User: Which surface of ArsD, the arsenical resistance operon repressor from Bacillota, does this antibody Fv cover?

Target: MKKMYIYEGAMCCSTGVCGPSPDEELMRVSTLVDKLKKSGASIERYNLTNNTKEFVENKTVNSLLDEKGEDVLPVVIVDDEVVMTAKYPSNEEFYEMLFLDGDAIEETNNDGGSCCSGSGCCC

Starting antibody: VH: EVQLQESGPGLVQPSQSLSITCTVSGFSLSEYSMHWVRQSPGKGLEWLGVILKLGYKSYNAAFISRLSISKDNSKSQVFFKMNSLQTNDTAIYFCVREPTKKSLDDYWGQGTLVTVSA VL: DVLMTQTPLSLPVSLGDQASISCRSSQTLVYPNLNNYFEWYLQKPGQSPKLLIYKVSNRASGVPDRFSGSGSGTDFTLKISRVEAADLGVYYCFQKYSDTYTFGGGTKLEIK

The two are predicted to dock like this:
């Protein structure tokens, strides 16, 4: 089973989906990651605000931050290999990086999944 | 017309490396995942590995230490390299195009026989 | 790794008979819609293998409706309602669970 780790920039909460106007890309990523984890995928998200220990302990991520600064984030790692930097994967890229059938996952009905649909909550 | 053709060395001595090139036509490697499969009389079909549309790879655990798959989309070629061959690696090696939602047919090359003999 | 066990290894039939081939996985496939990760292939004599059934029960292009696949969990079955000469060959099950894929050992369908 593939294990994915996403190292992300500073955030107001663990998902970054916060305030009355949440970032649409972070909403997409949070919704998809939740759906994939419910389907049994192994995905961990770490951000600079809430997960500083995990950043310090990963030598690869630490080196990337030292060399390129925070603009390198997000850093996506699958089974100890950096597969993407500086942007979030598309839904199709998530499926490919995890070796999942995107058609089957899309068929499980996307019943909203966002925990912060403009209400100002943080998930 | 979709075509896949494997090109390999035929005969390999034990402990040497095997390189096979799969040349494809009629489709883009950026749109399809490509697999390597071998067939031997004693074991039937064995899945060896895959390279996905975006270049992510996975290998059969028994081969991961000595197998490498790569591709060049611009040349329409998929590359298979396996090190440290032994006589039980004698098999027909196939490249295979995985079906998609838009194209439900699998496509297999004719296969290339590789014989490992002292 | 997921081990796929096919039975029988050889299945002699007369033309027109019904045939049934079993495949069992060593573990339950746990991804969403678990049955989507299971396929059947047919290799006719002298030919490369060819996809027959995908997602457990869906016939590939050009596959006659006398072929039917079924199963769930760890147990899967391919049935041929009326065997024809064109159906002879070796049948392989195949699992695509996770990132490591596995063929079964094969079942040879041959004339009695």
């Amino acid at each position: 089973m593939k294990k994915m780790y996403i190292y992300e920039g500073a955030m107001c909460c663990s998902t970054g989906v916060c305030g009355p106007s949440p970032d649409e890309e972070l909403m997409r990523v949070s919704t998809l990651v939740d759906k994939l984890k419910k389907s049994g995928a192994s995905i961990e998200r770490y951000n600079l605000t809430n997960n500083t220990k995990e950043f310090v302990e990963n030598k690869t991520v630490n080196s990337l931050l030292d060399e390129k600064g925070e603009d390198v984030l997000p850093v996506v790692i699958v089974d100890d290999e950096v597969v993407m930097t500086a942007k979030y994967p598309s839904n199709e890229e998530f499926y490919e990086m995890l070796f999942l059938d995107g058609d089957a996952i899309e068929e499980t009905n996307n019943d909203g999944g966002s925990c912060c649909s403009g209400s100002g909550c943080c998930c | 017309e979709v075509q896949l053709q494997e090109s390999g060395p035929g005969l390999v001595q034990p402990s040497q490396s095997l390189s096979i090139t799969c040349t494809v036509s009629g489709f883009s490697l950026s749109e399809y995942s490509m697999h390597w499969v071998r067939q031997s009389p004693g074991k039937g079909l064995e899945w060896l590995g895959v390279i996905l549309k975006l270049g992510y790879k996975s290998y059969n655990a028994a081969f991961i230490s000595r197998l490498s798959i790569s591709k060049d989309n611009s040349k329409s070629q998929v590359f298979f390299k396996m090190n440290s061959l032994q006589t039980n690696d004698t098999a027909i090696y196939f490249c295979v195009r995985e079906p998609t939602k838009k194209s439900l047919d699998d496509y297999w090359g004719q296969g290339t026989l590789v014989t490992v003999s002292a | 790794d997921v081990l796929m066990t096919q039975t029988p290894l050889s299945l002699p039939v007369s033309l027109g008979d019904q045939a049934s081939i079993s495949c069992r996985s060593s573990q339950t496939l746990v991804y969403p819609n678990l049955n989507n990760y299971f396929e059947w292939y047919l290799q006719k004599p002298g030919q490369s293998p060819k996809l027959l059934i995908y997602k457990v029960s869906n016939r590939a292009s050009g596959v006659p409706d006398r072929f039917s696949g079924s199963g769930s969990g760890t147990d899967f079955t391919l049935k041929i309602s009326r065997v024809e000469a064109a159906d002879l060959g070796v049948y392989y099950c195949f699992q695509k669970y996770s990132d490591t894929y596995t063929f079964g050992g094969g079942t040879k369908l041959e004339i009695k």

Model: It covers the target's acidic helix around Glu96, the following loop carrying Phe99, and the N-terminus. All structures and binding effects here are computed, with no experimental measurements behind them. Numbering runs sequentially along each chain.

User: What happens with heavy-chain Tyr56Trp and Ser58Met plus light-chain Pro32Ser?

Model: Computed binding goes down. Originally, heavy-chain Tyr56 lies against target Val83, Met97 and Phe99, heavy-chain Ser58 also meets Phe99, and light-chain Pro32 grazes target Ser39. The variant cannot be placed reliably, so crowding by the larger side chains is only a guess.

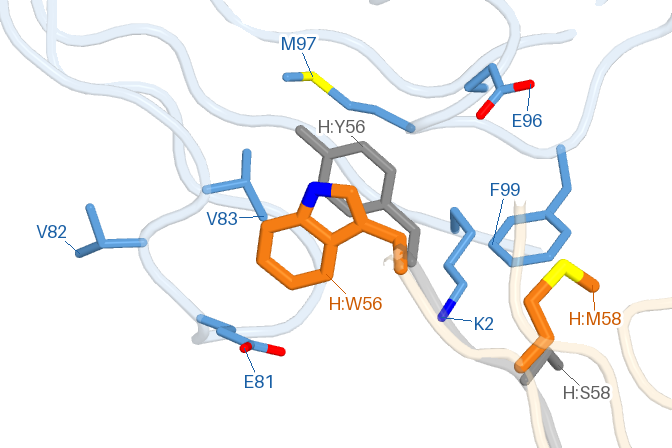
Heavy-chain Tyr56Trp and Ser58Met near target Val83, Met97 and Phe99, with old side chains gray, new ones orange and target residues blue. These views use one predicted model apiece and draw its polar contacts as dashes; only those that persist from model to model count as bonds in the text.

User: And heavy-chain Leu54Tyr with Ser58Ile?

Model: This variant is less likely to bind, by the model. The original leucine rests on target Glu93, and its backbone hydrogen-bonds to Glu96. Both replacements add bulk, which may fit poorly, but their contacts are uncertain.

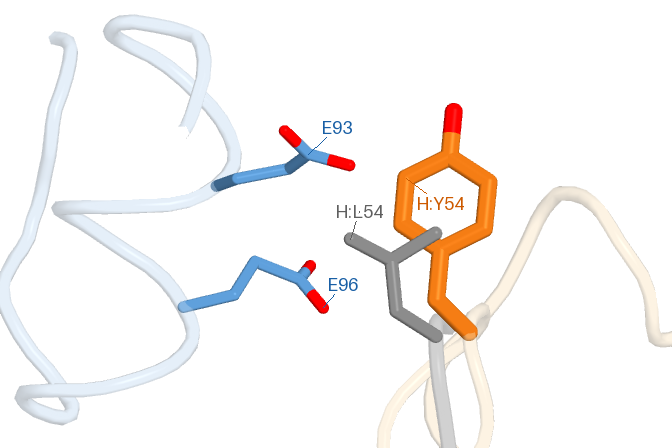
Heavy-chain Leu54Tyr beside target Glu93 and Glu96.

User: What about heavy-chain Pro99Leu with light-chain Asn35His?

Model: Computed binding goes up, and this becomes the parent sequence. Neither original residue touches the target steadily, nor does the leucine, while the histidine only brushes target Phe99, Leu100 and Asp101. Elsewhere, heavy-chain Lys101 gains a salt bridge to target Glu107, and heavy-chain Tyr56 leaves target Val83. The benefit may be indirect.

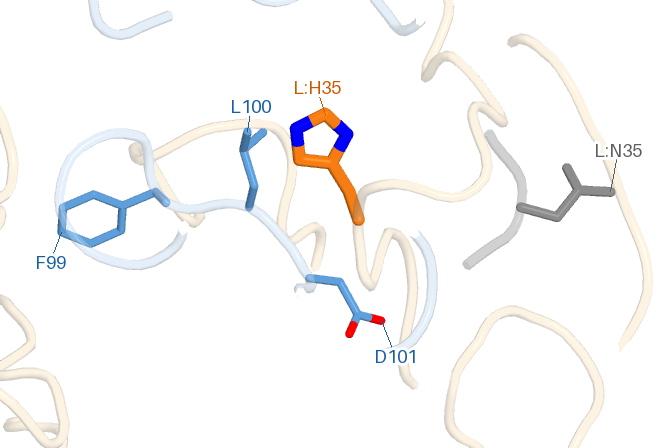
Light-chain Asn35His near target Phe99, Leu100 and Asp101.

User: How about heavy-chain Ser58Ala with light-chain Pro32Leu and His35Asn?

Model: Computed binding is about unchanged, so the parent sequence stays. Alanine keeps the contact with target Phe99, leucine reaches target Gly40, Ala41 and Leu100, and asparagine gives up the histidine's faint contacts. The effects may be small or may cancel.

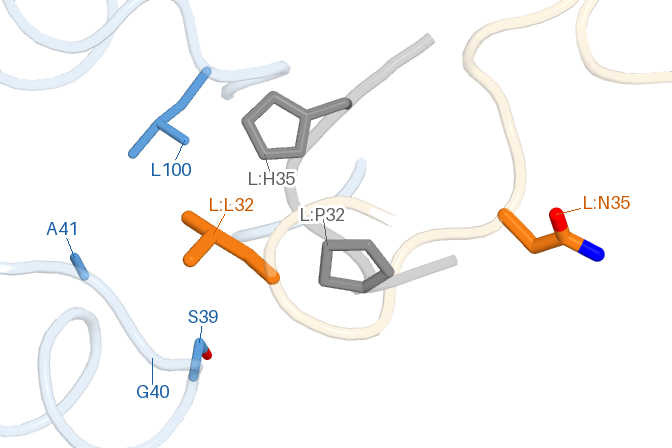
Light-chain Pro32Leu and His35Asn with target Gly40, Ala41 and Leu100.

User: And heavy-chain Leu52Asn with light-chain Tyr31Arg and Pro32Leu?

Model: By the model, this variant is far more likely to bind, and it becomes the parent sequence. Asparagine keeps the old leucine's packing against target Glu96 and Phe99, while its amide adds hydrogen bonds to Glu96's side chain and backbone. Arginine hydrogen-bonds to the backbone of target Gly40, whereas the parent's tyrosine has no stable contact. Light-chain Leu32 has none either.

Heavy-chain Tyr56 regains target Val83. Backbone hydrogen bonds form from heavy-chain Lys57 to target Lys2 and from light-chain Asp99 to target Met1, although heavy-chain Leu54 loses its own. Better polar pairing plausibly helps, but no single mutation can take the credit.

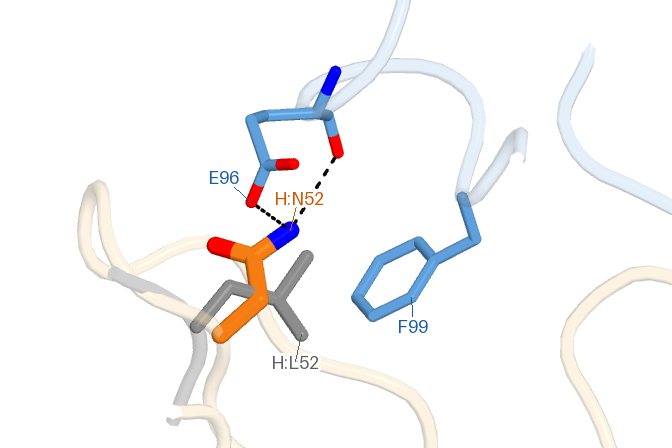
Heavy-chain Leu52Asn beside target Glu96 and Phe99.

User: What do heavy-chain Leu54Ala and Tyr56Ser with light-chain Asp99Glu do?

Model: Computed binding drops sharply, with no dependable pose. Shrinking the heavy-chain residues probably removes packing against the target helix and Val83. The longer glutamate might also disturb the aspartate's hydrogen bond to target Met1.

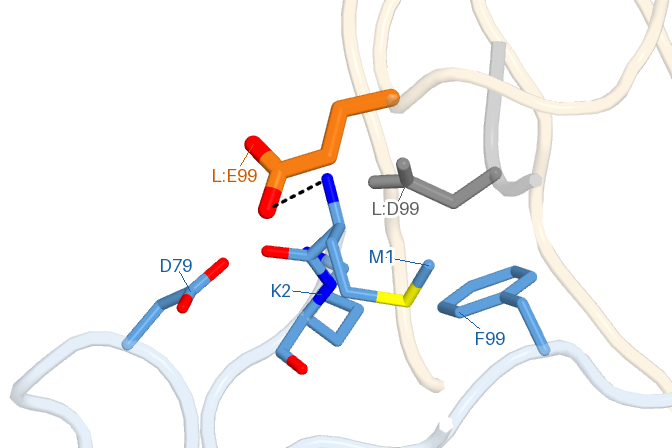
Light-chain Asp99Glu near target Met1, Lys2 and Phe99.

User: Heavy-chain Asn52Asp with light-chain Asn33Phe?

Model: The model makes binding far less likely and leaves the placement uncertain. Aspartate lacks the amide's hydrogen-bond donor and would bring negative charge beside target Glu96. Phenylalanine adds bulk where light-chain Asn33 meets target Thr108. Either could hurt.

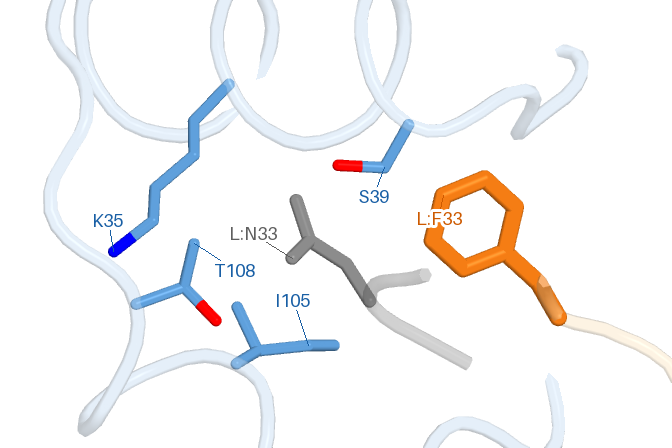
Light-chain Asn33Phe near target Ile105 and Thr108.

User: And heavy-chain Asn52Gln with light-chain Ser98Asn?

Model: Computed binding falls steeply. Glutamine keeps the hydrogen bond to target Glu96's backbone but loses the one to its side chain. Light-chain Asn98 touches target Met1 more than serine does, yet the hydrogen bonds to target Met1 and Lys2 vanish as others form elsewhere. The amide's reach may matter.

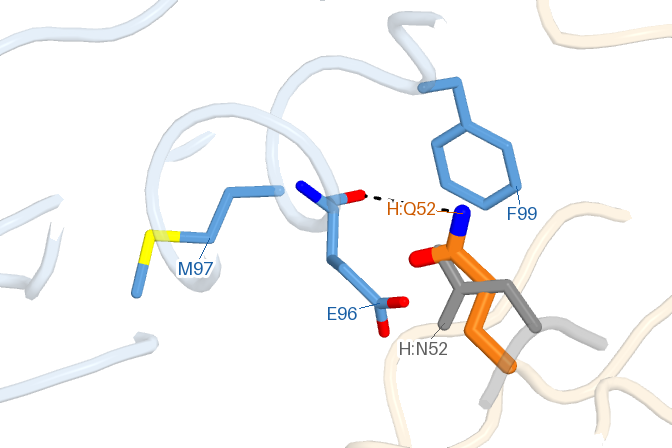
Heavy-chain Asn52Gln with target Glu96, Met97 and Phe99.

User: What about heavy-chain Leu54Phe with light-chain Arg31Ile?

Model: This variant is much less likely to bind, by the model. Phenylalanine extends the leucine's packing to target Glu92, but isoleucine cannot supply arginine's hydrogen bond to target Gly40. Heavy-chain Lys101 switches its salt bridge from target Glu107 to Asp103. A nonpolar ring among glutamates may be poor compensation.

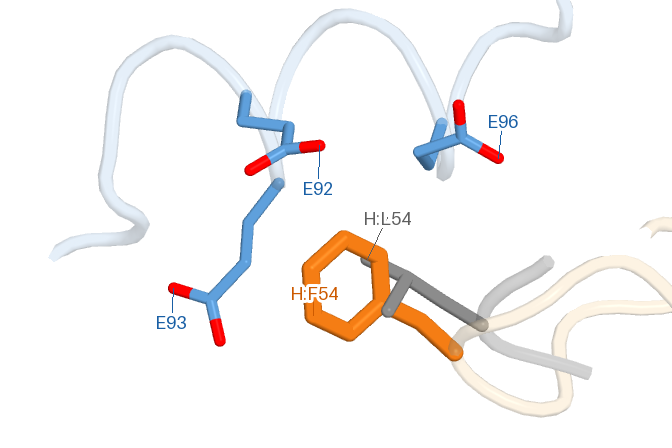
Heavy-chain Leu54Phe beside target Glu92, Glu93 and Glu96.

User: Heavy-chain Tyr56Thr with light-chain Asp99Ile?

Model: Computed binding goes far down. Threonine retains only target Phe99, giving up Val83, Glu96 and Met97, and isoleucine loses the hydrogen bond to target Met1. Heavy-chain Asn52 also loses its bond to target Glu96's side chain. A new salt bridge from heavy-chain Lys57 to target Glu81 apparently cannot compensate.

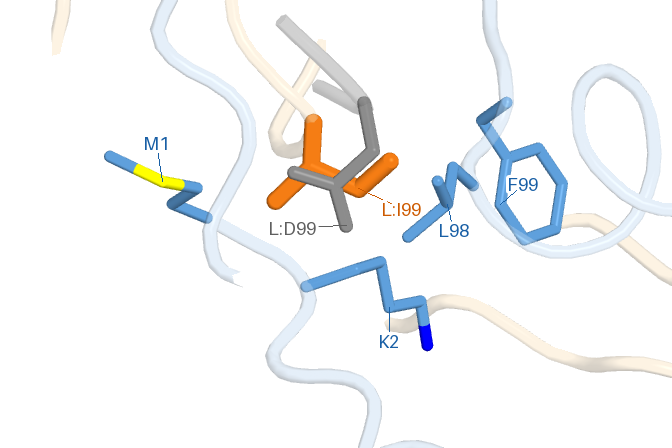
Light-chain Asp99Ile near target Met1, Lys2 and Phe99.

User: How do heavy-chain Asn52Arg and Lys53Leu with light-chain Asn33Asp fare?

Model: Binding becomes far less likely in the model, and no clear pose emerges. Leucine cannot keep the lysine's salt bridge to target Glu92, arginine may be too long beside target Glu96, and aspartate adds negative charge near an acidic stretch.

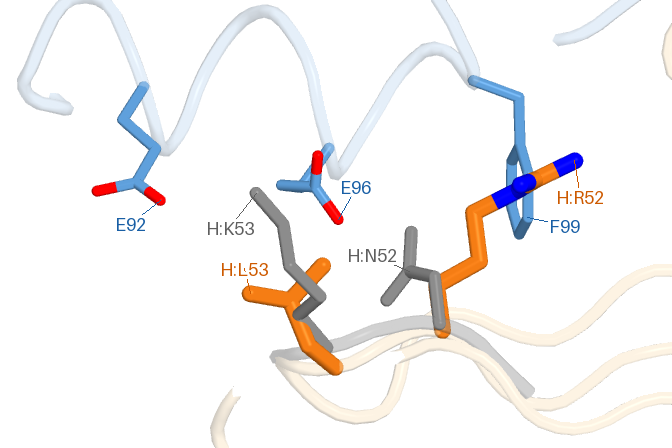
Heavy-chain Asn52Arg and Lys53Leu with target Glu92, Glu96 and Phe99.

User: And heavy-chain Val50Tyr with light-chain Lys96Trp?

Model: There is a large fall in computed binding. The valine sits against target Phe99, while the lysine has no lasting target contact. Two large rings could crowd the site, though the variant's placement is too uncertain to tell.

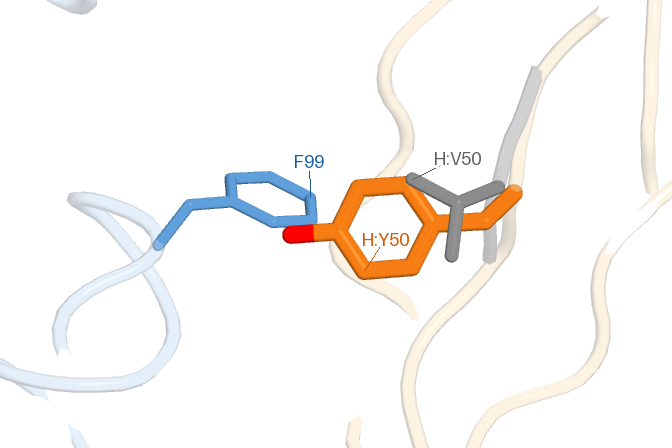
Heavy-chain Val50Tyr beside target Phe99.

User: Heavy-chain Leu54Asn with light-chain Asp99Trp?

Model: The model finds this variant much less likely to bind and cannot position it reliably. Asparagine may lose leucine's packing along target Glu93 and Glu96, and tryptophan may not fit the aspartate's place at the target's N-terminus.

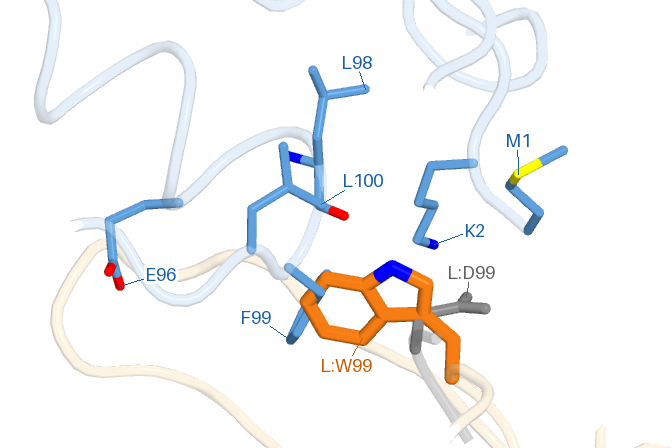
Light-chain Asp99Trp near target Met1, Lys2 and Phe99.

User: What about heavy-chain Lys53Arg and Tyr56Arg with light-chain Arg31Val?

Model: Computed binding drops heavily, and the antibody shifts. Heavy-chain Arg53 and Arg56 form salt bridges with target Glu96 and Glu81, respectively. However, the bridge to target Glu92 disappears, as do hydrogen bonds to target Gly40, Lys2 and Glu96's side chain. Matching charges alone seems insufficient.

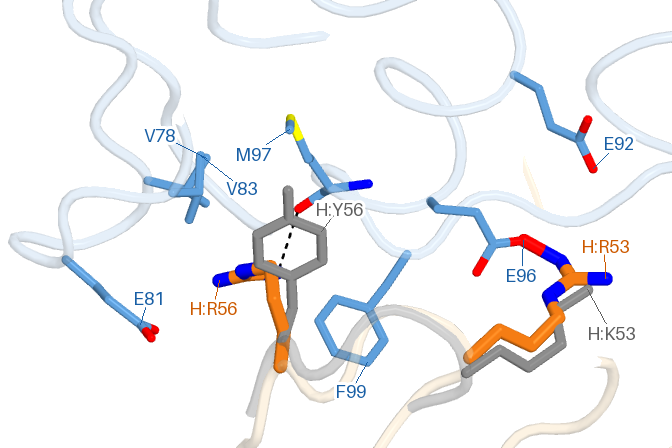
Heavy-chain Lys53Arg and Tyr56Arg with target Glu81, Val83, Glu92 and Glu96.

User: Heavy-chain Ser58Pro with light-chain Tyr37Val?

Model: This pair is far less likely to bind, by the model, with its pose unresolved. Valine cannot reproduce tyrosine's hydrogen bond to target Asp101, and proline may distort the antibody backbone where serine meets target Phe99.

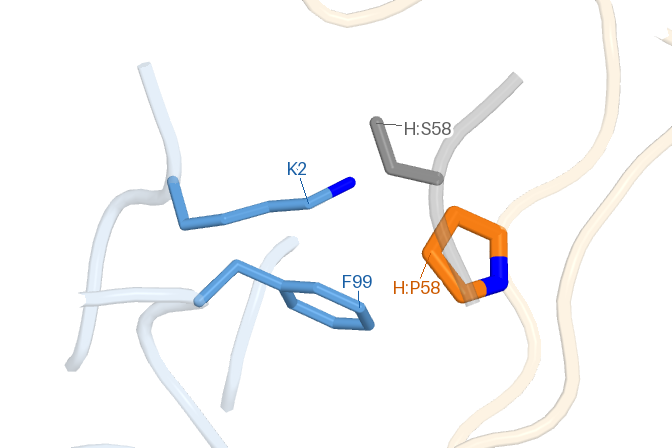
Heavy-chain Ser58Pro near target Lys2 and Phe99.

User: And heavy-chain Leu54Ala with Lys57Tyr?

Model: Computed binding goes down greatly, without a trustworthy pose. Alanine probably sacrifices packing on the target helix. The lysine bonds to target Lys2 through its backbone, so that contact alone does not explain any effect of tyrosine.

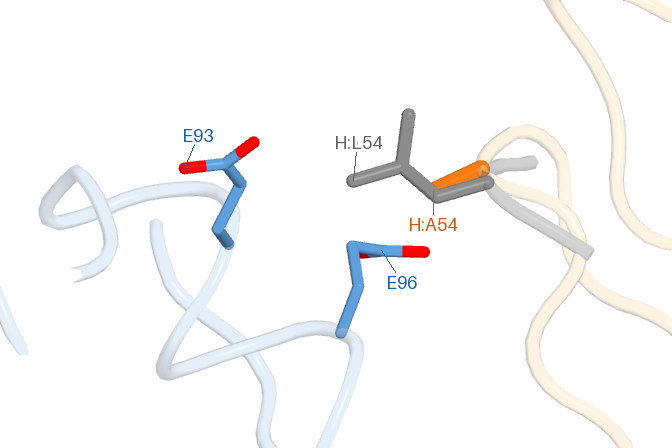
Heavy-chain Leu54Ala beside target Glu93 and Glu96.

User: Which design comes out best overall?

Model: The one carrying heavy-chain Leu52Asn and Pro99Leu with light-chain Tyr31Arg, Pro32Leu and Asn35His. By the model, it is far more likely to bind than the starting antibody.

Its sequence: VH: EVQLQESGPGLVQPSQSLSITCTVSGFSLSEYSMHWVRQSPGKGLEWLGVINKLGYKSYNAAFISRLSISKDNSKSQVFFKMNSLQTNDTAIYFCVRELTKKSLDDYWGQGTLVTVSA VL: DVLMTQTPLSLPVSLGDQASISCRSSQTLVRLNLHNYFEWYLQKPGQSPKLLIYKVSNRASGVPDRFSGSGSGTDFTLKISRVEAADLGVYYCFQKYSDTYTFGGGTKLEIK

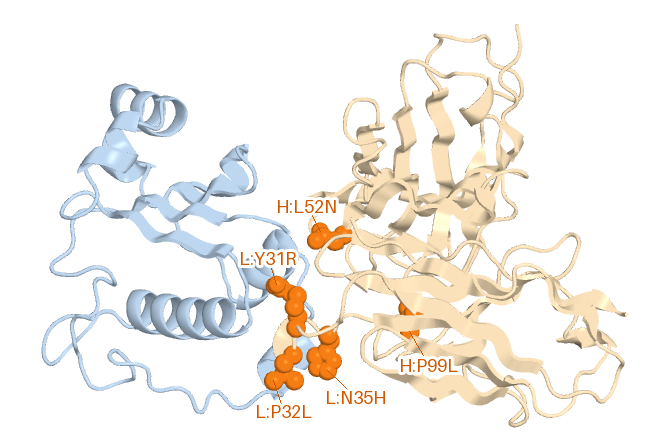
The final complex, with the target pale blue, the antibody pale orange and side chains that differ from the start as orange spheres.

User: What does this target want from a binder?

Model: The predictions favor close packing around target Phe99, bordered by well-placed polar groups. On the heavy-chain side, that means compact Val50 and Ser58, aromatic Tyr56, Leu54 against the helix, and the short amide of Asn52 bonding to target Glu96. Heavy-chain Lys53 and Lys101 supply positive charge for target Glu92 and Glu107. Light-chain Arg31, Tyr37 and Asp99 provide hydrogen bonds to target Gly40, Asp101 and Met1, respectively.

They disfavor extra bulk around target Phe99, shrinking heavy-chain Leu54 or Tyr56, lengthening or charging heavy-chain Asn52, and hydrophobic replacements for those light-chain hydrogen-bond partners. Because every variant combines mutations, each preference remains an inference.